# Redesigning an antibody Fv against a 4-fold beta flower protein

The target was a 4-fold beta flower domain-containing protein from Sphingomonadales, possibly one domain of it.

Target sequence: MYVYSTGGEPVGYVFETTIYDLDGTPLGRIVGCRVHRFDGTYVGEWFRDMVVRRPQARPRLIPAAEPPPPRPPVSASYNLRAVVDYGYPDCFGLLREGAYGQAAE

Starting Fv, numbered sequentially along each chain: VH: QVQLQQSGAELVRPGTSVKMSCKAAGYTFKPILFGWIKQRPGHGLEWIGDILLVIGLVNYNEKFKVKATLTADTSSVTAYMQLSSLTSEDSAIYYCTRRRQFSEAYWGQGTLVTVSA VL: DIVMTQSPSSLAMSVGQKVTLSCKSSQSLYDDTYNDLVLAWYQQKPGQSPKMLVYFVSNRFSGVPDRFIGSGSGTDFTLTISSVQAEDLADYFCQQGAGDPVTFGAGTKLELK

Folding the sequences together gives this model.
Amino acid sequence: MYVYSTGGEPVGYVFETTIYDLDGTPLGRIVGCRVHRFDGTYVGEWFRDMVVRRPQARPRLIPAAEPPPPRPPVSASYNLRAVVDYGYPDCFGLLREGAYGQAAE
Amino acid sequence: QVQLQQSGAELVRPGTSVKMSCKAAGYTFKPILFGWIKQRPGHGLEWIGDILLVIGLVNYNEKFKVKATLTADTSSVTAYMQLSSLTSEDSAIYYCTRRRQFSEAYWGQGTLVTVSA
Amino acid sequence: DIVMTQSPSSLAMSVGQKVTLSCKSSQSLYDDTYNDLVLAWYQQKPGQSPKMLVYFVSNRFSGVPDRFIGSGSGTDFTLTISSVQAEDLADYFCQQGAGDPVTFGAGTKLELK
């Protein structure tokens, strides 16, 4: 199952509860309605196959977990979907960037 | 193990700003969720907002969204709160907290803010 | 906002008596990230900052004496002090962390006779 940007482009995929980059690198996990890095850092909400920030949602902290092994790369060149603008900021990039220096501003 | 050290009391005039700090002991690579809580006599405890260290994600109580600005410094493990456009209604004790997974597990000693003409 | 209603507002007790404090929420405190109810109890002694007693309804925080017992289900929660001690003179607050914003009860003041 693909993870989509708010622009309708595939940016990753889900296997079990783990979010992977398209190259097969494990990035984080879905816990309930929330998405976390493996160190437990809250990133955003799992909503309509996207990782977004929603109003009313509050961060949670969870214990760190060991990432699963990498998986084979997947192609996403032709798997666009229709864009619906919910007004929620896209947070998928926070899974790729790890410790985000802008976070301390 | 976990100690929160807040900056000292502030006596300030209406219309000005004040910035207070809350420092957690030690270094850590682990994420830290700092909370801020206002206490006035007769008004109970009010949650202002929280900031997730490392990524700087801030959630505000809508009631305080214009009044308060939350920031943090990962390298010093310090959270900051700035209150703007001060009025007598802002005179209170302000607590910082460090959340475990679940709730406000650790509380700082509080910063007394007194707004006086 | 989730309203947290505490009762009684104040209570006078003798050392050794059993005390039960009530906290009711206006809606469910379930959180699917934790698969639990996000309800905590705090003690605030005069001149001090609050201290956590109980989290997730019934789990005592580290260093909290066994006489502090949290319980509850649905939207009805209690904090029981099985045998009140002199040092238990304080205000007691419940708090929900499930909704936005986070909210606290108005508190129960425990006084000794």

Every structure here was computed, and every verdict on binding came from a prediction about the interface, with nothing measured.

## 1. VL D31S and VL A98I

With VL D31S and VL A98I, the design ranked lower than the starting Fv, the initial running best. VL D31, in CDR-L1, had formed salt bridges with target R34 and R60, which neutral serine cannot do. VL A98, in CDR-L3, had hydrogen-bonded to target R60 through its backbone. The variant could not be placed reliably, so lost charge pairing was only a plausible cause.

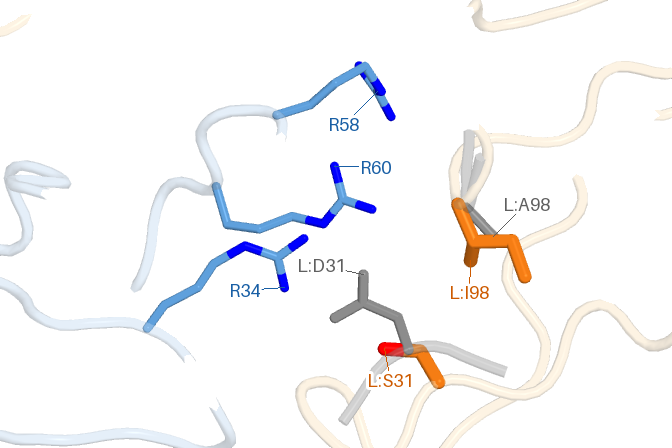
VL D31S and VL A98I overlaid on the earlier pose near target R34, R58 and R60, with old side chains gray, new ones orange and target residues blue. These views use one predicted model apiece and draw its polar contacts as dashes; the discussion ignores those that don't recur across predictions.

## 2. VL Y34N and VL D100Q

Swapping in VL Y34N and VL D100Q made the modelled interface deteriorate. VL Y34 had rested against target R60 and hydrogen-bonded to the target L61 backbone, while VL D100 had touched target Q56 and R58. The pose became uncertain, perhaps because an aromatic ring and a negative charge had both disappeared from beside arginines.

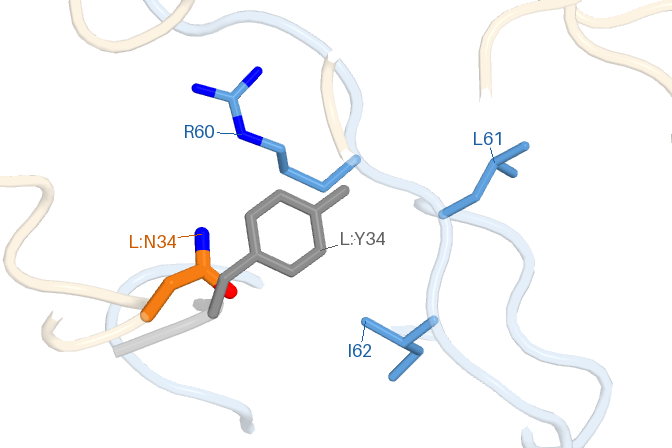
VL Y34N overlaid on the earlier pose beside target R60, L61 and I62.

## 3. VH V58F and VL D32K

VH V58F with VL D32K ranked lower. VH V58 had only grazed target R53, but VL D32 had touched target G32 and C33, hydrogen-bonded to the latter's backbone and paired with target R34. Lysine would be expected to repel that arginine, although no dependable pose emerged to show it.

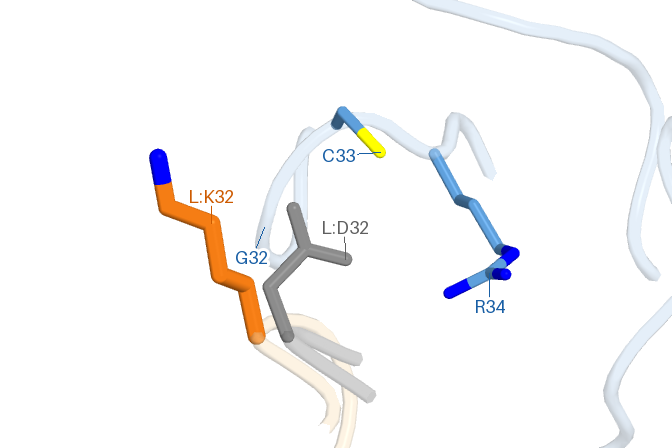
VL D32K with target G32, C33 and R34.

## 4. VH I55L and VL D31E

The pair VH I55L and VL D31E also ranked lower, with an unresolved pose. VH I55 had leaned on target T41. Both swaps preserved chemical character, so branching at VH 55 or reach from VL 31 to its two arginine partners may have mattered.

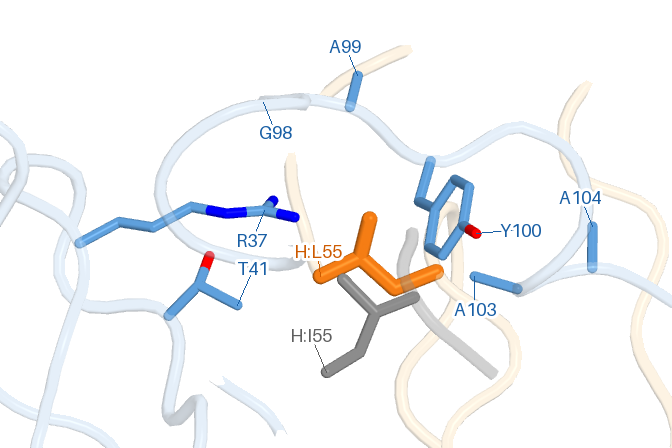
VH I55L overlaid on the earlier pose near target T41 and Y100.

## 5. VH L33P and VH G56Y

After VH L33P and VH G56Y, the modelled interface deteriorated and the placement was unreliable. VH L33 had lain against target L61, while VH G56 had no lasting contact. Introducing proline and removing glycine both restrict the backbone, so either could have distorted its loop.

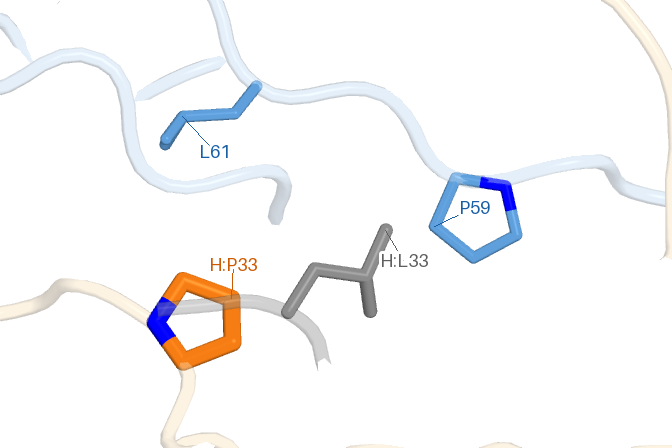
VH L33P beside target P59 and L61.

## 6. VH R99S and VL Y34N

Combining VH R99S with VL Y34N gave a lower-ranking design without a trustworthy pose. VH R99, in CDR-H3, had sat close to the like charges of target R58 and R60. Serine should have eased that repulsion, but any benefit may have been outweighed by again losing the VL tyrosine.

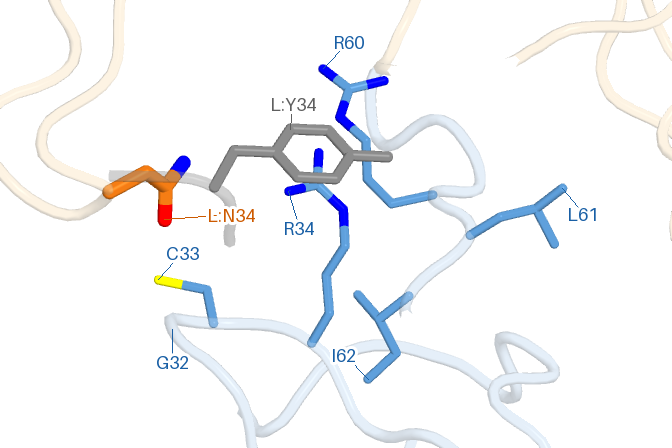
VL Y34N overlaid on the earlier pose near target R34, R60, L61 and I62.

## 7. VL D31N and VL T33W

VL D31N plus VL T33W ranked lower, leaving the starting Fv as the running best. VL T33 had hydrogen-bonded to target R34 and the target V31 backbone. Tryptophan may have crowded that site, and asparagine lacked the charge of VL D31, but the pose was too uncertain to tell.

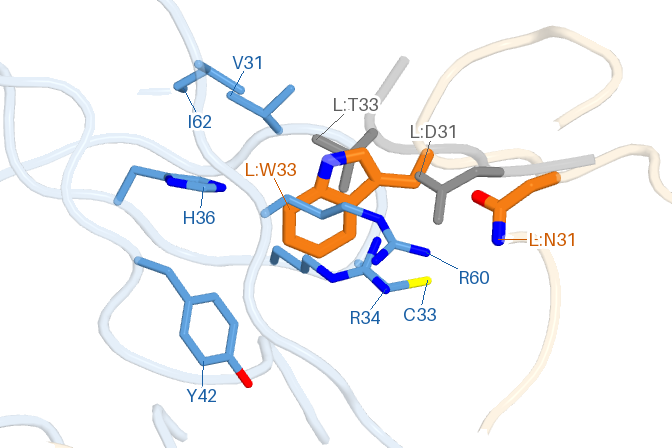
VL T33W and VL D31N overlaid on the earlier pose near target V31, R34 and R60.

## 8. VH L52Y and VL G99E

With VH L52Y and VL G99E, the modelled interface improved, and both swaps entered the running best. VH L52, in CDR-H2, had only brushed target T41, Y42 and L61. Tyrosine settled against target Y42, P59 and L61 and hydrogen-bonded to the target Y42 backbone, apparently filling the site with its ring and anchoring it with its hydroxyl. VL 99 stayed marginal to target R58, making the tyrosine the likelier contributor, though it was not tested alone.

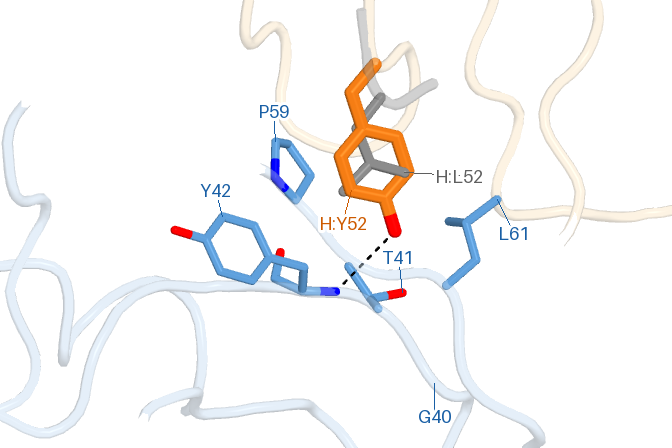
VH L52Y among target T41, Y42, P59 and L61.

## 9. VH R99E and VH Q101E

The design carrying VH R99E and VH Q101E ranked far higher and became the running best. At VH 99, repulsion from target R58 turned into a salt bridge, while contact with target L61 remained. VH 101 went from skimming target L61 to lying along L61, I62 and P63, and VH F102 gained contact with target P63. Added negative charge plausibly suited this arginine-rich loop, but the swaps' shares could not be separated.

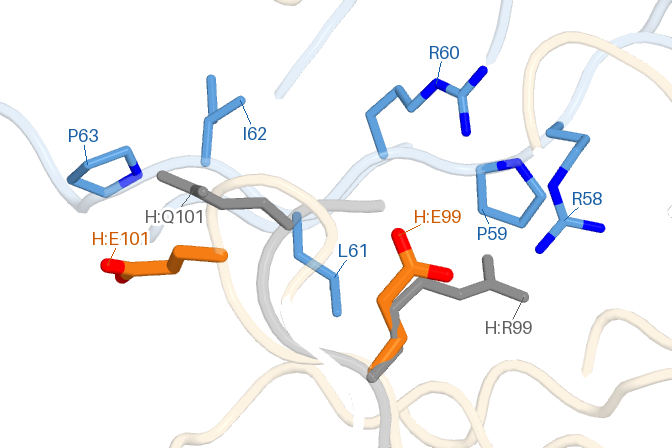
VH R99E and VH Q101E along target R58 to P63.

## 10. VH F102L and VL D100E

The modelled interface deteriorated sharply with VH F102L and VL D100E. VH F102 had covered target P63, whereas leucine met target R60 instead. VL D100 had by now acquired a salt bridge with target R58 and a backbone hydrogen bond with target Q56, and glutamate kept neither. Ring-on-proline packing and the shorter acid may both have fitted better.

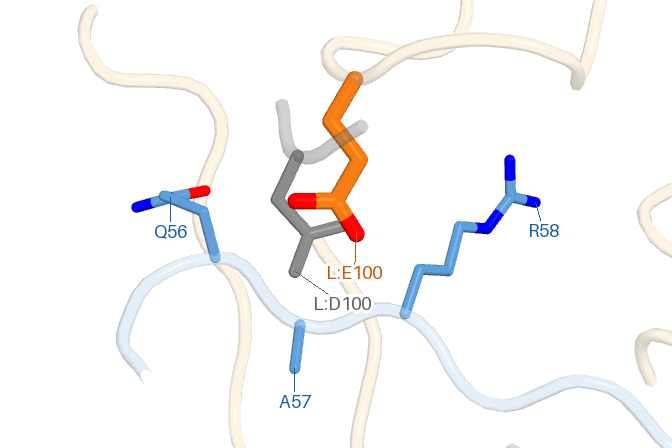
VL D100E beside target Q56, A57 and R58.

## 11. VH V54A and VL P101V

VH V54A together with VL P101V ranked higher, and both were carried into the running best. VH 54 traded contact with target T41 for target Y100, which VH F29 also reached. VL 101 went from no steady contact to grazing target R58. Framework residue VH W47 gained contact with that arginine, while VL D100 lost its own. The smaller alanine may have let the loops resettle, but these mixed changes offered no clear explanation.

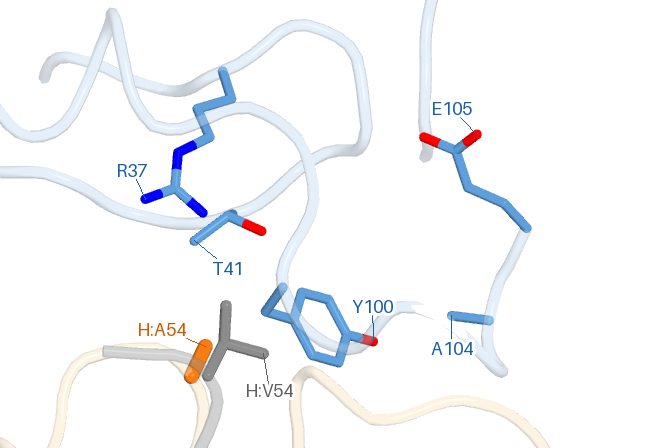
VH V54A near target T41 and Y100.

## 12. VH Y52L and VL T33S

Introducing VH Y52L and VL T33S sent the design far lower in rank. Leucine kept contact with target Y42 and P59 but lost target T41, L61 and the backbone hydrogen bond. Serine retained a hydroxyl yet lost both threonine hydrogen bonds, only brushing target V31, G32 and R34. The threonine methyl may have helped position that hydroxyl.

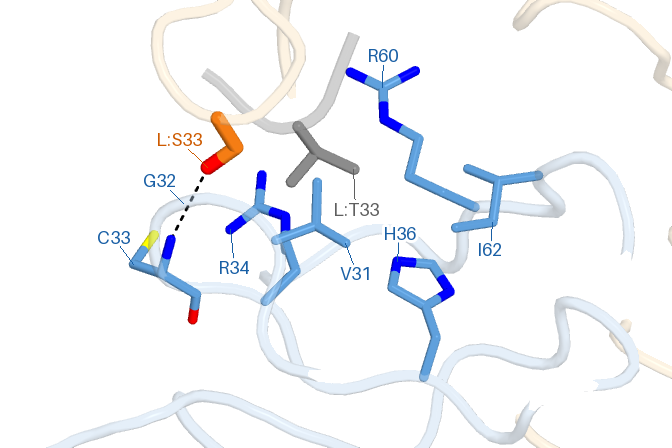
VL T33S near target V31, R34 and R60.

## 13. VL T33Y and VL E99Q

Under VL T33Y and VL E99Q, the modelled interface deteriorated greatly. Tyrosine touched target V31 and I62 but gave up the threonine's hydrogen bonds and its contacts with target R34 and R60. VL 99 remained peripheral, though it lost its charge. Designs with smaller and larger residues at VL 33 had now fared badly, suggesting a close fit for threonine.

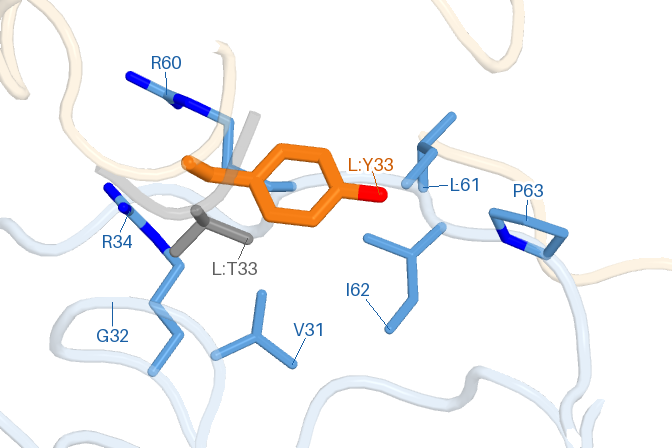
VL T33Y among target V31, R34, R60 and I62.

## 14. VL Y34K and VL D100W

VL Y34K with VL D100W ranked far lower. VL Y34 had contacted target R60 and I62 and hydrogen-bonded to the target L61 backbone, whereas lysine held no steady contact. Tryptophan touched target Q56, as aspartate had. Losing the ring and adding positive charge near arginines seemed the likelier problem.

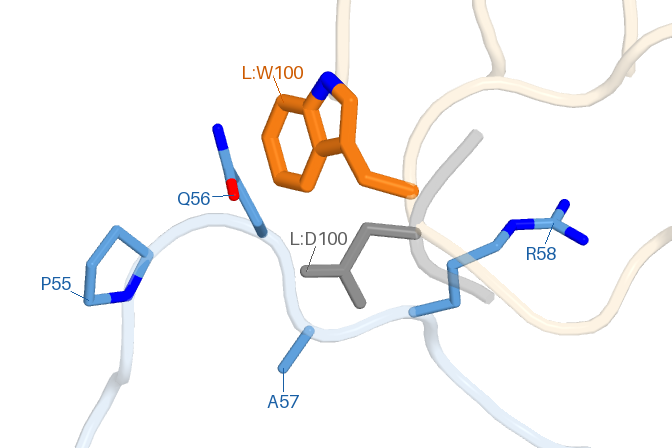
VL D100W beside target P55 to R58.

## 15. VH L33I and VL D100S

The modelled interface deteriorated with VH L33I and VL D100S. Isoleucine kept target P59 and added target L61, and serine still touched target Q56, so local contacts did not explain the outcome. Elsewhere, VH F29, W47 and L57 lost contact with target Y100, R58 and Y42, respectively.

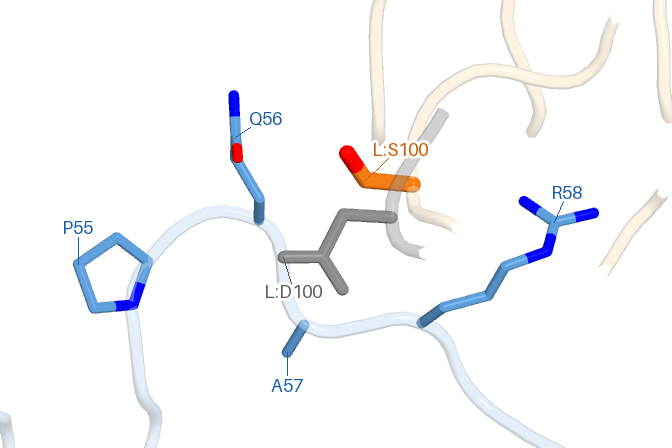
VL D100S next to target Q56 and R58.

## 16. VH Y52L and VH E99R

Two reversions, VH Y52L and VH E99R, ranked far lower. Leucine held only target Y42, without the hydrogen bond. Arginine replaced the salt bridge to target R58 with repulsion, and VH D50 lost its bridge to the same residue. This supported the inference that target R58 favored acidic neighbors.

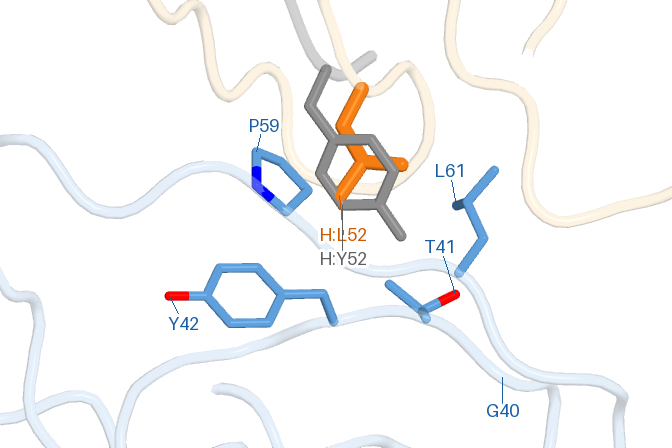
VH Y52L facing target T41, Y42, P59 and L61.

## 17. VH Y52L and VH L57I

Paired with VH L57I, VH Y52L ranked lower. VH 52 again lost its hydrogen bond and its contacts with target T41 and L61, while VH 57 kept target Y42 but released target R53. New hydrogen bonds from VL E99 and D100 to target R60 and R58 apparently did not compensate.

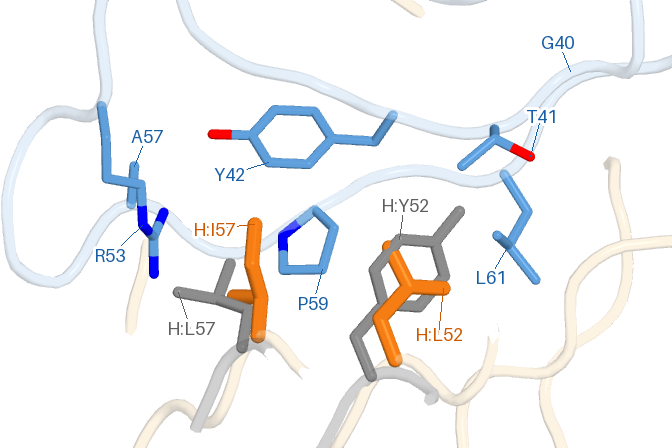
VH Y52L and VH L57I near target Y42, R53 and P59.

## What this target wants from a binder

Design 11 was the best overall, ranking far higher than the start with a confidently predicted interface. It carried VH L52Y, V54A, R99E and Q101E, plus VL G99E and P101V.

Final sequence: VH: QVQLQQSGAELVRPGTSVKMSCKAAGYTFKPILFGWIKQRPGHGLEWIGDIYLAIGLVNYNEKFKVKATLTADTSSVTAYMQLSSLTSEDSAIYYCTREREFSEAYWGQGTLVTVSA VL: DIVMTQSPSSLAMSVGQKVTLSCKSSQSLYDDTYNDLVLAWYQQKPGQSPKMLVYFVSNRFSGVPDRFIGSGSGTDFTLTISSVQAEDLADYFCQQGAEDVVTFGAGTKLELK

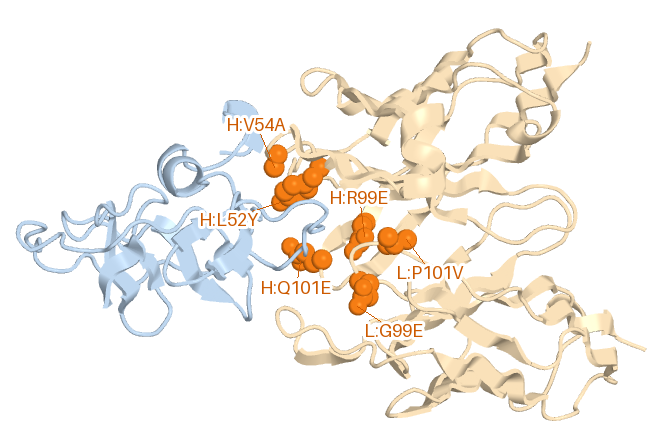
The final complex, with the target pale blue, the binder pale orange and side chains differing from the start as orange spheres.

The predictions favored acids facing the target's arginines: VH D50 and E99 at R58, VL D31 at R34 and R60, and VL D32 at R34. Around these charges, they favored aromatic residues that also bonded to the target backbone: VH Y52 at target Y42, VL Y34 between target R60 and I62, and VH F102 by target L61 and P63. Compact VL T33 suited target V31 and R34, while VH L57 covered target Y42 and R53, and VH E101 lay along target I62 and P63.

The predictions disfavored designs that put positive charge near the arginines, removed those rings, resized VL T33, or replaced VL D31 or D100, even with glutamate. Because every swap came with a partner, these preferences remained inferences about individual positions.